Substitutions in a nanobody designed against biotin carboxyl carrier protein

The starting design is a 115-residue nanobody (VHH) set against strands and loops of the biotin carboxyl carrier protein of bacterial acetyl-CoA carboxylase. All structures, gains, losses and neutral effects here are computational estimates, not measurements.

Target sequence: MVGTFYSAPEPGADPYVKAGSRVAAGQVVCIIEAMKIMNEIEAEVAGLVREVCVENAQPVEFGQPLFRVDPHG

Starting design: QVQLQESGGGLVQPGGSLRLSCAASGSISSMARMGWYRQPPGKQREWVATIFRSGYIRYADSVKGRFAISRDNAKNTVYLQMNDLKPEDTAVYYCNAEDSRGNSWGQGTQVTVSS

A model of the two together, with the target as the first chain:
């Protein structure tokens, strides 16, 4: 699915997460806007965010990695 | 880079209305999100409203039901209709546009709500 990745809840706001952030399962980490639908994306597992793989407002495709999370971090 | 210019601010009595405009130097149809922030005197800038390219809209709780954001792609302009204004709405209002390269900000327009 092709969509637009947003790292922050609003334009100009701080990102939900960045490299070094600790996340809990169920925590919102980004928004994907596709086909006029806005979806808040939640972390599936708790862990340490090692990398945010996509820049804000960039297009993304189905299966494209968005974050690298270390569950043992 | 898109340049943004706000207008429409002024002095208004409580309960009054103002319509702010944000004119862009280029096409806004390609902007991912556009929005409004405000900075009350002596306080940090705070988010007010966002409109996504898709037309999806979000508001801060403090302005829901009183403010309405809209966009006219043909005029490259975003609006903020402000109704039932309160003294707490006094601030410099800034327009913001986001694309893949970052955010552009206007210079701001002063709104003063005072009896």
């Amino acid at each position: 699915m092709v969509g637009t990745f947003y790292s922050a809840p609003e334009p100009g706001a701080d990102p939900y997460v960045k490299a070094g952030s600790r996340v809990a399962a169920g925590q919102v980490v980004c928004i994907i806007e596709a086909m006029k639908i806005m979806n808040e994306i939640e972390a599936e597992v708790a862990g340490l965010v090692r990398e945010v793989c996509v820049e804000n407002a960039q297009p993304v495709e189905f299966g494209q990695p968005l974050f690298r999370v270390d569950p043992h971090g | 880079q898109v340049q943004l210019q706000e207008s429409g601010g002024g002095l208004v009595q409580p309960g009054g209305s103002l319509r702010l405009s944000c004119a862009a130097s280029g096409s806004i149809s390609s902007m991912a999100r556009m929005g409004w922030y405000r900075q009350p005197p002596g306080k940090q800038r705070e988010w007010v409203a966002t409109i996504f390219r898709s037309g999806y809209i979000r508001y801060a709780d403090s302005v829901k039901g009183r403010f309405a954001i809209s966009r006219d792609n043909a005029k490259n302009t975003v609006y903020l209709q402000m109704n039932d204004l309160k003294p707490e709405d006094t601030a410099v209002y800034y327009c913001n546009a986001e694309d893949s390269r970052g955010n552009s900000w206007g210079q701001g327009t002063q709104v003063t709500v005072s009896s």

Numbering is sequential along each chain, with no antibody scheme. The binder's Arg33, Tyr37, Trp47, Thr50, Arg58, Asn96, Glu98 and Asn103 surround the target loop from Ala8 to Gly12. Binder Ala32 rests on target Tyr6, while CDR2 covers target Glu33, Lys36 and Met38. This design is the first running best.

Trial 1 is p.Thr50Arg/p.Asn103His. In CDR2, Thr50 hydrogen-bonds to target Glu10 and lies against Pro11; in CDR3, Asn103 bonds to the target's Gly12 backbone. Our calculations indicate that the pair disfavors complex formation. No reliable pose emerges. Arginine complements glutamate in charge but may be too long for threonine's space.

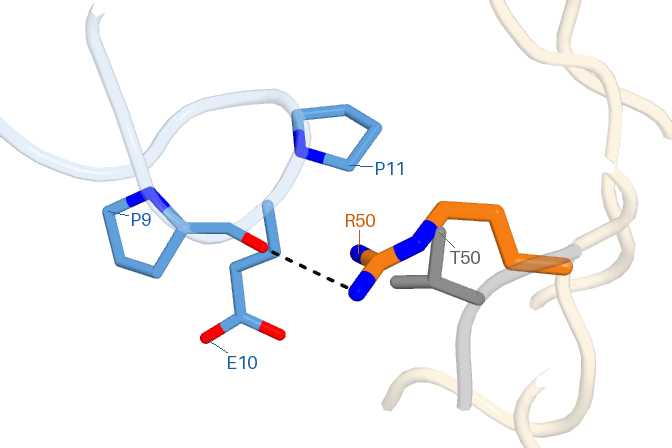
Position 50 in p.Thr50Arg near target Pro9, Glu10 and Pro11, with old side chains gray, new ones orange and target residues blue. In every panel, a dashed line is a polar contact in that particular model; only those that persist from model to model count as bonds in the text.

Trial 2, p.Tyr56Glu/p.Asn96Met/p.Asn103Phe, replaces residues touching target Met38, Pro11 and Gly12, respectively. Carrying these, the binder is impaired in predicted binding. Its placement is uncertain, though a charge beside methionine and the loss of a hydrogen-bonding amide are plausible costs.

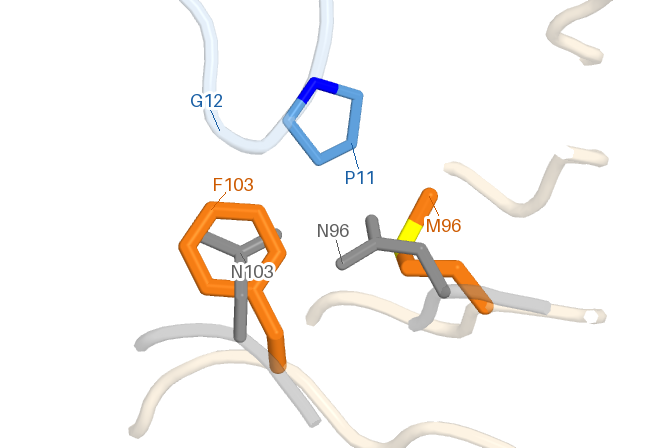
The p.Asn96Met/p.Asn103Phe substitutions beside target Pro11 and Gly12.

Trial 3 is p.Phe52Tyr/p.Arg53Lys/p.Ser100Asn. Phe52 contacts target Tyr6, Glu33 and Met38, Arg53 grazes target Thr4 and Glu33, and Ser100 skims target Asn56 to Gln58. The variant should bind less tightly than the running best. The changes are conservative, and without a dependable pose the loss goes unexplained.

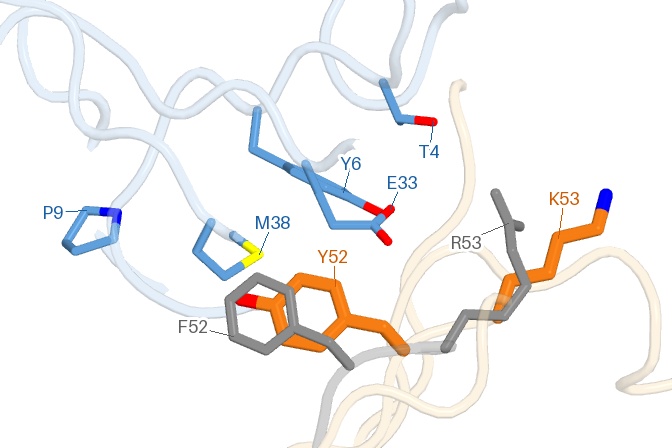
The p.Phe52Tyr/p.Arg53Lys substitutions with target Thr4, Tyr6, Glu33 and Met38.

Trial 4, p.Ala32Tyr/p.Ser100Asp, alters the lightly engaged Ser100 and CDR1's Ala32, which touches target Tyr6 and bonds to it through the backbone. Complex formation is computed to be less favorable. The binder cannot be placed with confidence; a tyrosine ring may crowd Tyr6, although the new charge could also matter.

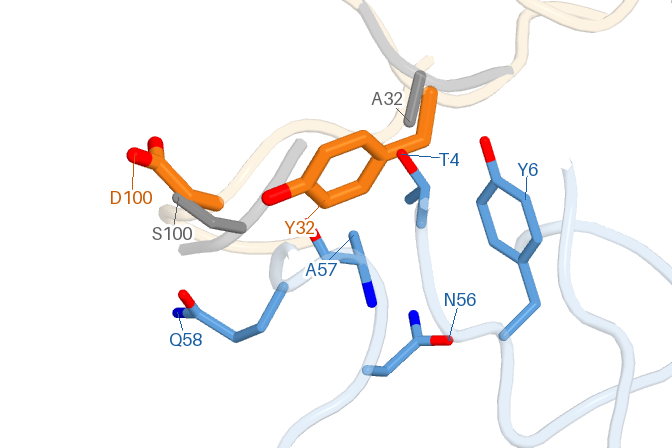
The p.Ala32Tyr/p.Ser100Asp variant laid onto the earlier pose, near target Tyr6 and Gln58.

Trial 5, p.Phe52Val/p.Ser100Val, removes the ring spanning target Tyr6, Glu33 and Met38 and the serine near target Gln58. Predicted binding is about unchanged, and the starting design stays. Val52 keeps only Met38, while Val100 meets Gln58. Binder Arg33 gains a bond to the target's Glu10 backbone, but binder Ala32, Ser54 and Arg58 lose backbone-mediated bonds. The ring appears dispensable.

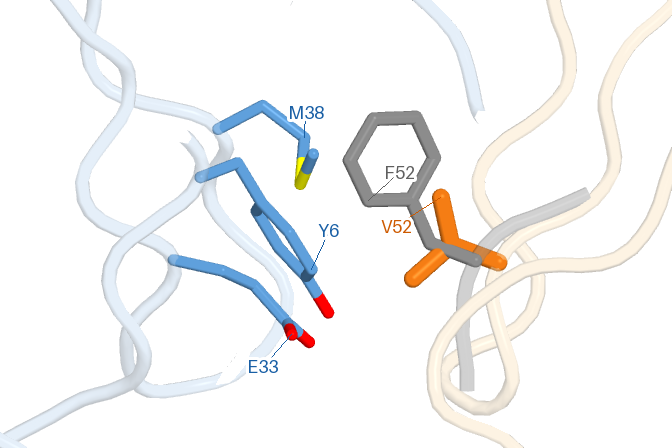
The p.Phe52Val substitution among target Tyr6, Glu33 and Met38.

Trial 6 is p.Arg33Leu/p.Glu98Asn. CDR1's Arg33 lies against target Tyr6, Glu10 and Pro11 and bonds to the Ala8 and Pro9 backbone; Glu98 touches target Pro11 and bonds to Asn56. The variant is expected to bind more weakly. No convincing complex forms, possibly because leucine's side chain cannot donate arginine's hydrogen bonds.

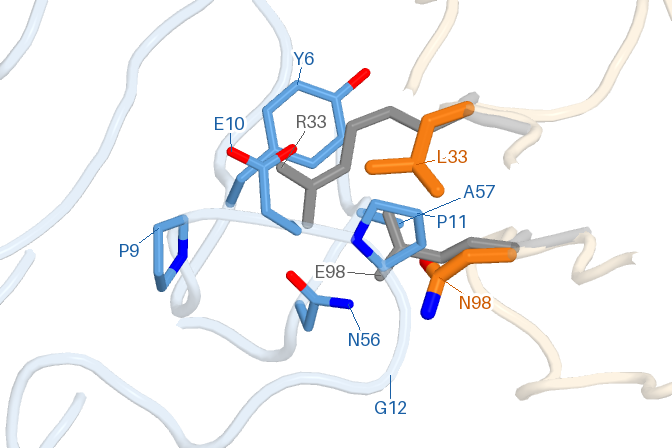
The p.Arg33Leu/p.Glu98Asn variant on the earlier pose, with target Tyr6, Pro9, Pro11 and Asn56.

Trial 7, p.Ala32Leu/p.Phe52Val, changes two residues that touch target Tyr6. Our calculations indicate that it favors complex formation, making it the running best. Leu32 reaches target Tyr6 and Ala57, and Val52 holds Met38. Binder Glu98 now meets Tyr6, and the Ser100 backbone bonds to target Gln58. Arg33, Ser54 and Arg58 shift their bonding as in trial 5. Since Val52 also featured in that neutral pair, leucine's added nonpolar contact is the likelier source of the gain, though it is not tested alone.

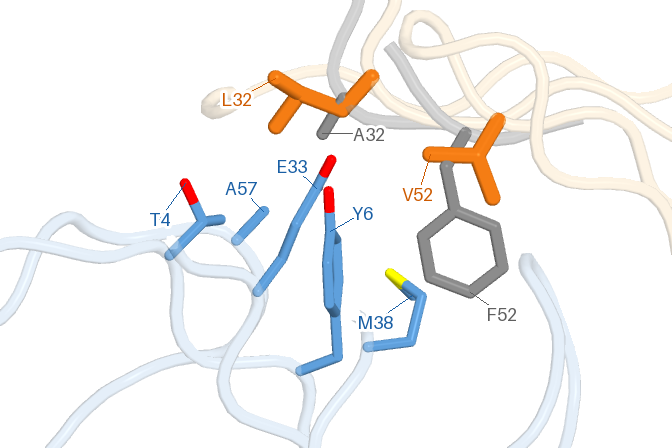
The p.Ala32Leu/p.Phe52Val substitutions against target Tyr6, Met38 and Ala57.

Trial 8 is p.Ser54Lys/p.Tyr56Lys, at CDR2 residues resting on target Lys36 and Met38. With both lysines, the binder is severely impaired in modelled binding. The pose is unresolved, but added positive charge near Lys36 could well be repulsive.

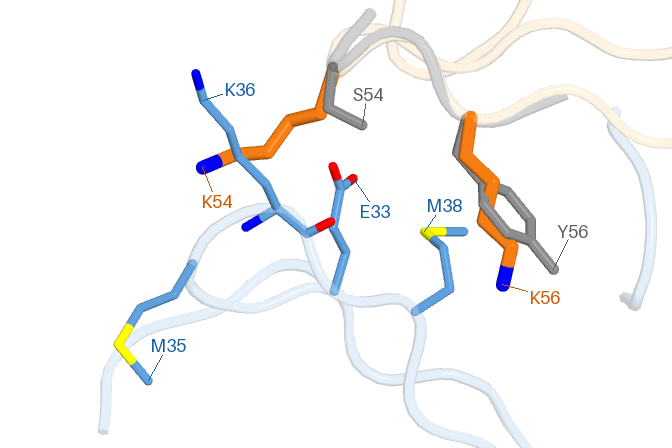
The p.Ser54Lys/p.Tyr56Lys variant on the earlier pose, beside target Lys36 and Met38.

Trial 9, p.Tyr56Met/p.Asn103Gln, swaps the ring on target Met38 and lengthens the amide bonded to target Gly12. This variant is predicted to bind far less tightly. It yields no trustworthy contacts to explain why.

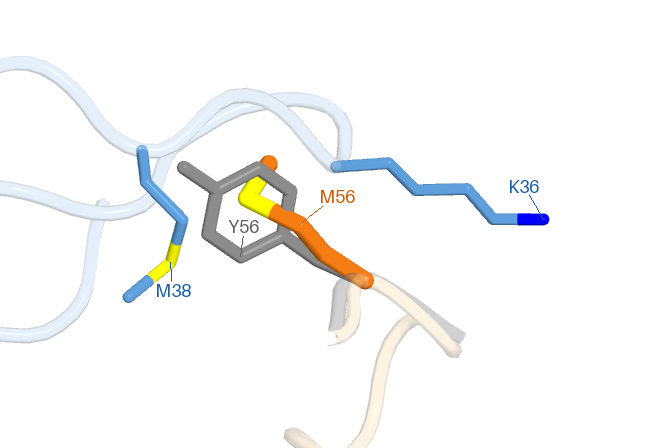
The p.Tyr56Met substitution on the earlier pose, near target Lys36 and Met38.

Trial 10, p.Tyr56Met/p.Ser100Val, again replaces the ring on target Met38, along with the serine whose backbone bonds to target Gln58. The calculations strongly disfavor this complex and leave its geometry unsettled. Met56 is common to this loss and the previous one, so it may be unhelpful in this background.

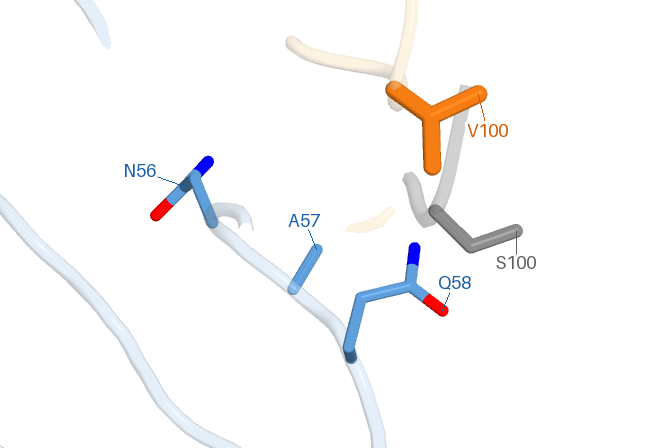
The p.Ser100Val substitution beside target Asn56, Ala57 and Gln58.

Trial 11 is p.Asn96Ile/p.Asn103Gln. Asn96 sits against target Pro11, and Asn103 bonds to the Gly12 backbone. The binder is greatly improved in predicted binding and becomes the running best. Ile96 stays on Pro11, while Gln103 only brushes target Pro11, Gly12 and Asn56. The binder's framework Tyr37 settles against Pro11 and Gly12, and Arg33 gives up its Glu10 backbone bond. Isoleucine plausibly suits the nonpolar proline ring better than an amide does, although the two substitutions are not separated.

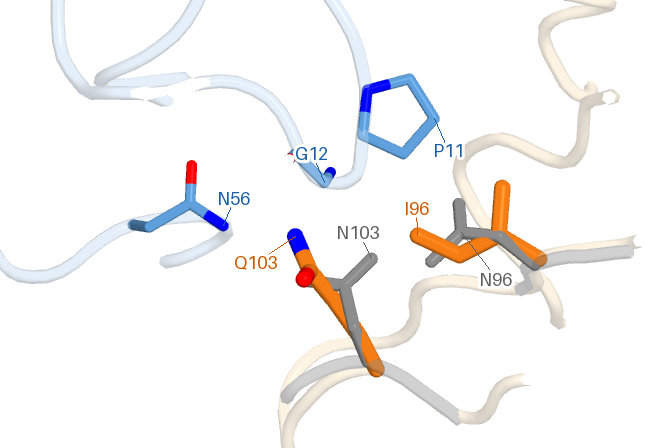
The p.Asn96Ile/p.Asn103Gln substitutions around target Pro11, Gly12 and Asn56.

Trial 12, p.Val52Ile/p.Tyr56Phe/p.Ile96Thr, changes both residues on target Met38 and the isoleucine on target Pro11. Binding is expected to be much weaker. No pose is credible; the smaller, more polar threonine may cover Pro11 poorly, but the CDR2 changes could contribute.

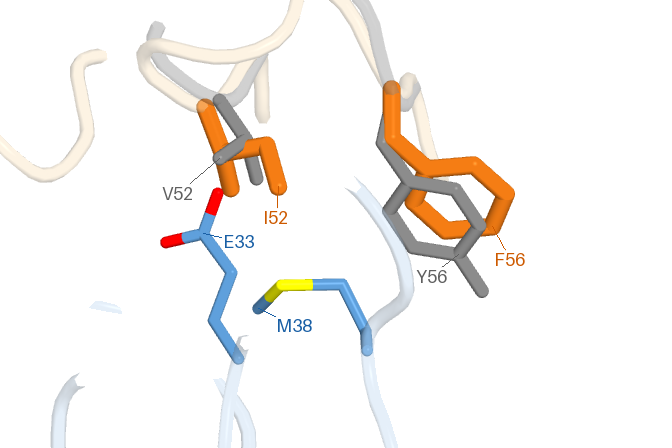
The p.Val52Ile/p.Tyr56Phe substitutions on the earlier pose, with target Glu33 and Met38.

Trial 13 is p.Leu32Ala/p.Ile96Asn/p.Ser100Arg. Leu32 contacts target Tyr6 and Ala57, Ile96 covers target Pro11, and Ser100 bonds to target Gln58. Complex formation is computed to be far less favorable. The binder finds no clear position, and undoing two nonpolar substitutions together is a likely cause.

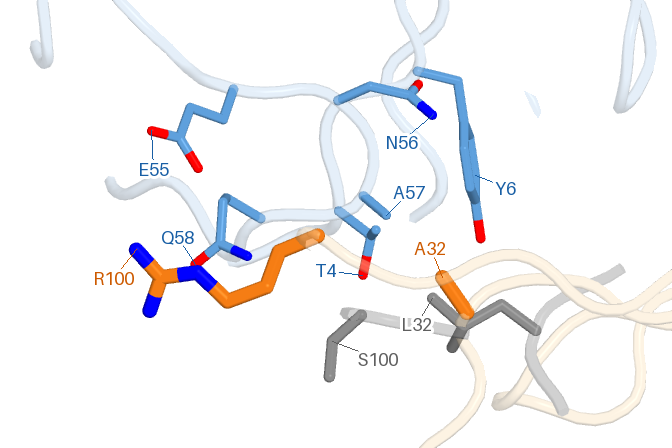
The p.Leu32Ala/p.Ser100Arg substitutions near target Tyr6, Ala57 and Gln58.

Trial 14 is p.Tyr56Met/p.Ser100Arg/p.Gln103Asn. Tyr56 rests on target Met38, Ser100 bonds to target Gln58, and Gln103 skirts the target's Pro11 loop. Predicted binding improves, and this becomes the running best. Met56 keeps the Met38 contact, and the restored Asn103 just reaches Gly12. Arg100 retains the backbone bond to Gln58 and adds a bond to the target's Ala57 backbone, which may account for the gain. Met56 and Arg100 both appeared in earlier losses, so their effects seem to depend on the accompanying residues.

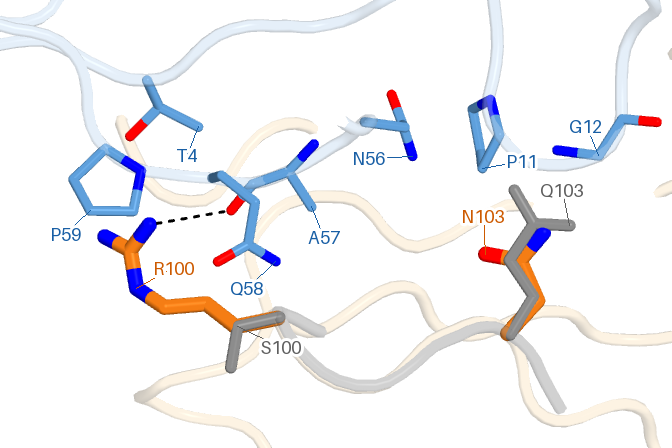
The p.Ser100Arg/p.Gln103Asn substitutions with target Gly12, Ala57 and Gln58.

Trial 15 is p.Arg33Ala/p.Ser54His/p.Arg58Val. Arg33 bonds to the target's Ala8 and Pro9 backbone, Ser54 touches target Lys36, and Arg58 forms a salt bridge with target Glu10. The variant should bind far less tightly. Its pose is doubtful, probably because both arginines gripping that loop are gone.

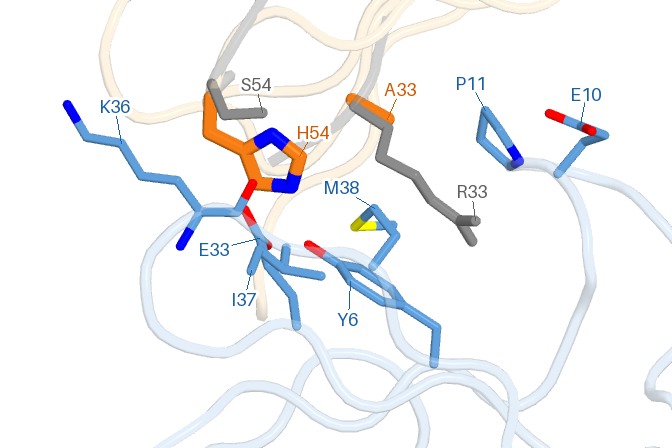
The p.Arg33Ala/p.Ser54His substitutions on the earlier pose, near target Tyr6, Glu10 and Lys36.

Trial 16 is p.Arg53His/p.Arg58Tyr. Arg53 by now bonds to target Thr4 and forms a salt bridge with Glu33, while Arg58 pairs with target Glu10. Our calculations indicate that the substitutions strongly disfavor the complex. His53 still touches and hydrogen-bonds to Glu33, but Tyr58 hardly reaches Glu10 or Met38. Binder Met56 picks up target Ile37, which apparently cannot offset the lost charge pairing.

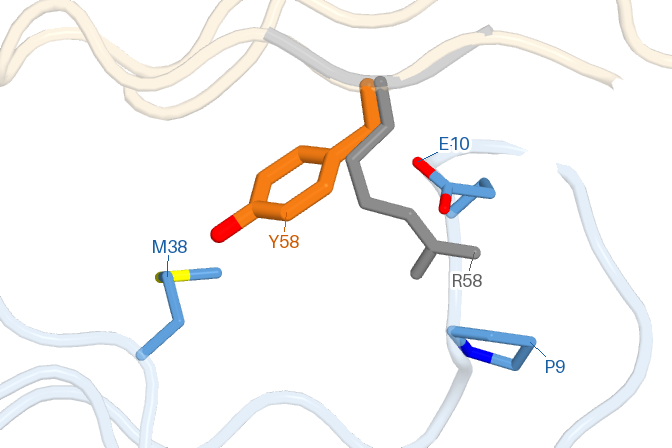
The p.Arg58Tyr substitution beside target Pro9, Glu10 and Met38.

Trial 17, p.Arg33Val/p.Ser54Asn, replaces the arginine bonded to the target loop and the serine on target Lys36. Modelled binding is badly impaired, with no well-defined pose. Every variant lacking Arg33 loses ground, suggesting that its reach and hydrogen bonds matter, though each carries other substitutions.

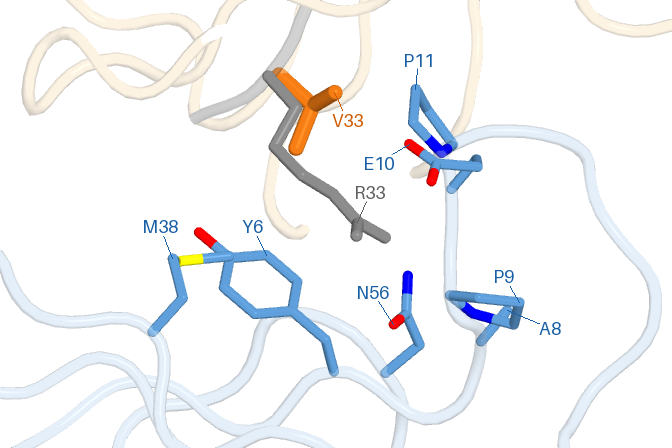
The p.Arg33Val substitution on the earlier pose, with target Tyr6 and Ala8 to Pro11.

Trial 18, p.Leu32Phe/p.Arg58Val, changes the leucine on target Tyr6 and Ala57 and the arginine paired with target Glu10. The variant is expected to bind much more weakly. Phe32 keeps only Ala57, and Val58 merely grazes target Met38. Binder Ser54 and Met56 gain contacts around target Glu33, Lys36 and Ile37, but binder Arg33 loses its bond to target Pro9, and Tyr37 loses target Gly12 and Ala13. The binder seems to ease away from the loop.

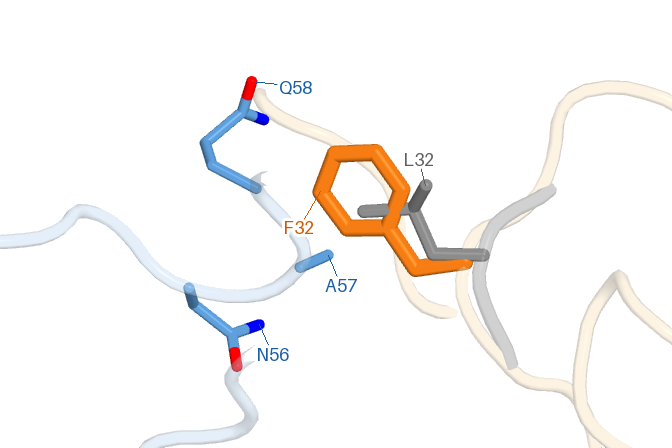
The p.Leu32Phe substitution near target Asn56, Ala57 and Gln58, with the old binder laid onto the new pose.

The best design overall comes from trial 14 and differs from the start by p.Ala32Leu/p.Phe52Val/p.Tyr56Met/p.Asn96Ile/p.Ser100Arg. Its predicted binding is far better than the start's, and its interface is modelled with confidence.

Final design: QVQLQESGGGLVQPGGSLRLSCAASGSISSMLRMGWYRQPPGKQREWVATIVRSGMIRYADSVKGRFAISRDNAKNTVYLQMNDLKPEDTAVYYCIAEDRRGNSWGQGTQVTVSS

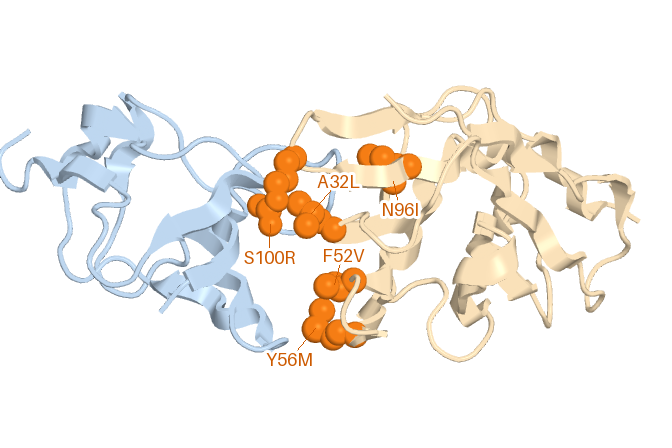
The final complex, with the target pale blue, the binder pale orange and side chains that differ from the start as orange spheres.

The predictions favor a binder that encloses the target's Ala8 to Ala13 loop. Binder Arg33 and Tyr37 hydrogen-bond to its backbone, Arg58, Thr50 and Trp47 meet Glu10, and nonpolar Ile96 covers Pro11. Around this core, they favor medium-sized nonpolar side chains: leucine at 32 for target Tyr6 and Ala57, and valine at 52 for target Met38, with tyrosine or methionine at 56 depending on context. Polar contacts complete the interface, with binder Arg53 on target Glu33, Glu98 on target Asn56 and Arg100 on the target's Ala57 backbone.

The predictions argue against removing the binder's arginines at 33, 53 or 58, putting an aromatic ring at 32, placing charge at 56, enlarging Ser54 or returning to a polar residue at 96. Each of these lessons rests on combined substitutions, so the role of any single residue remains an inference.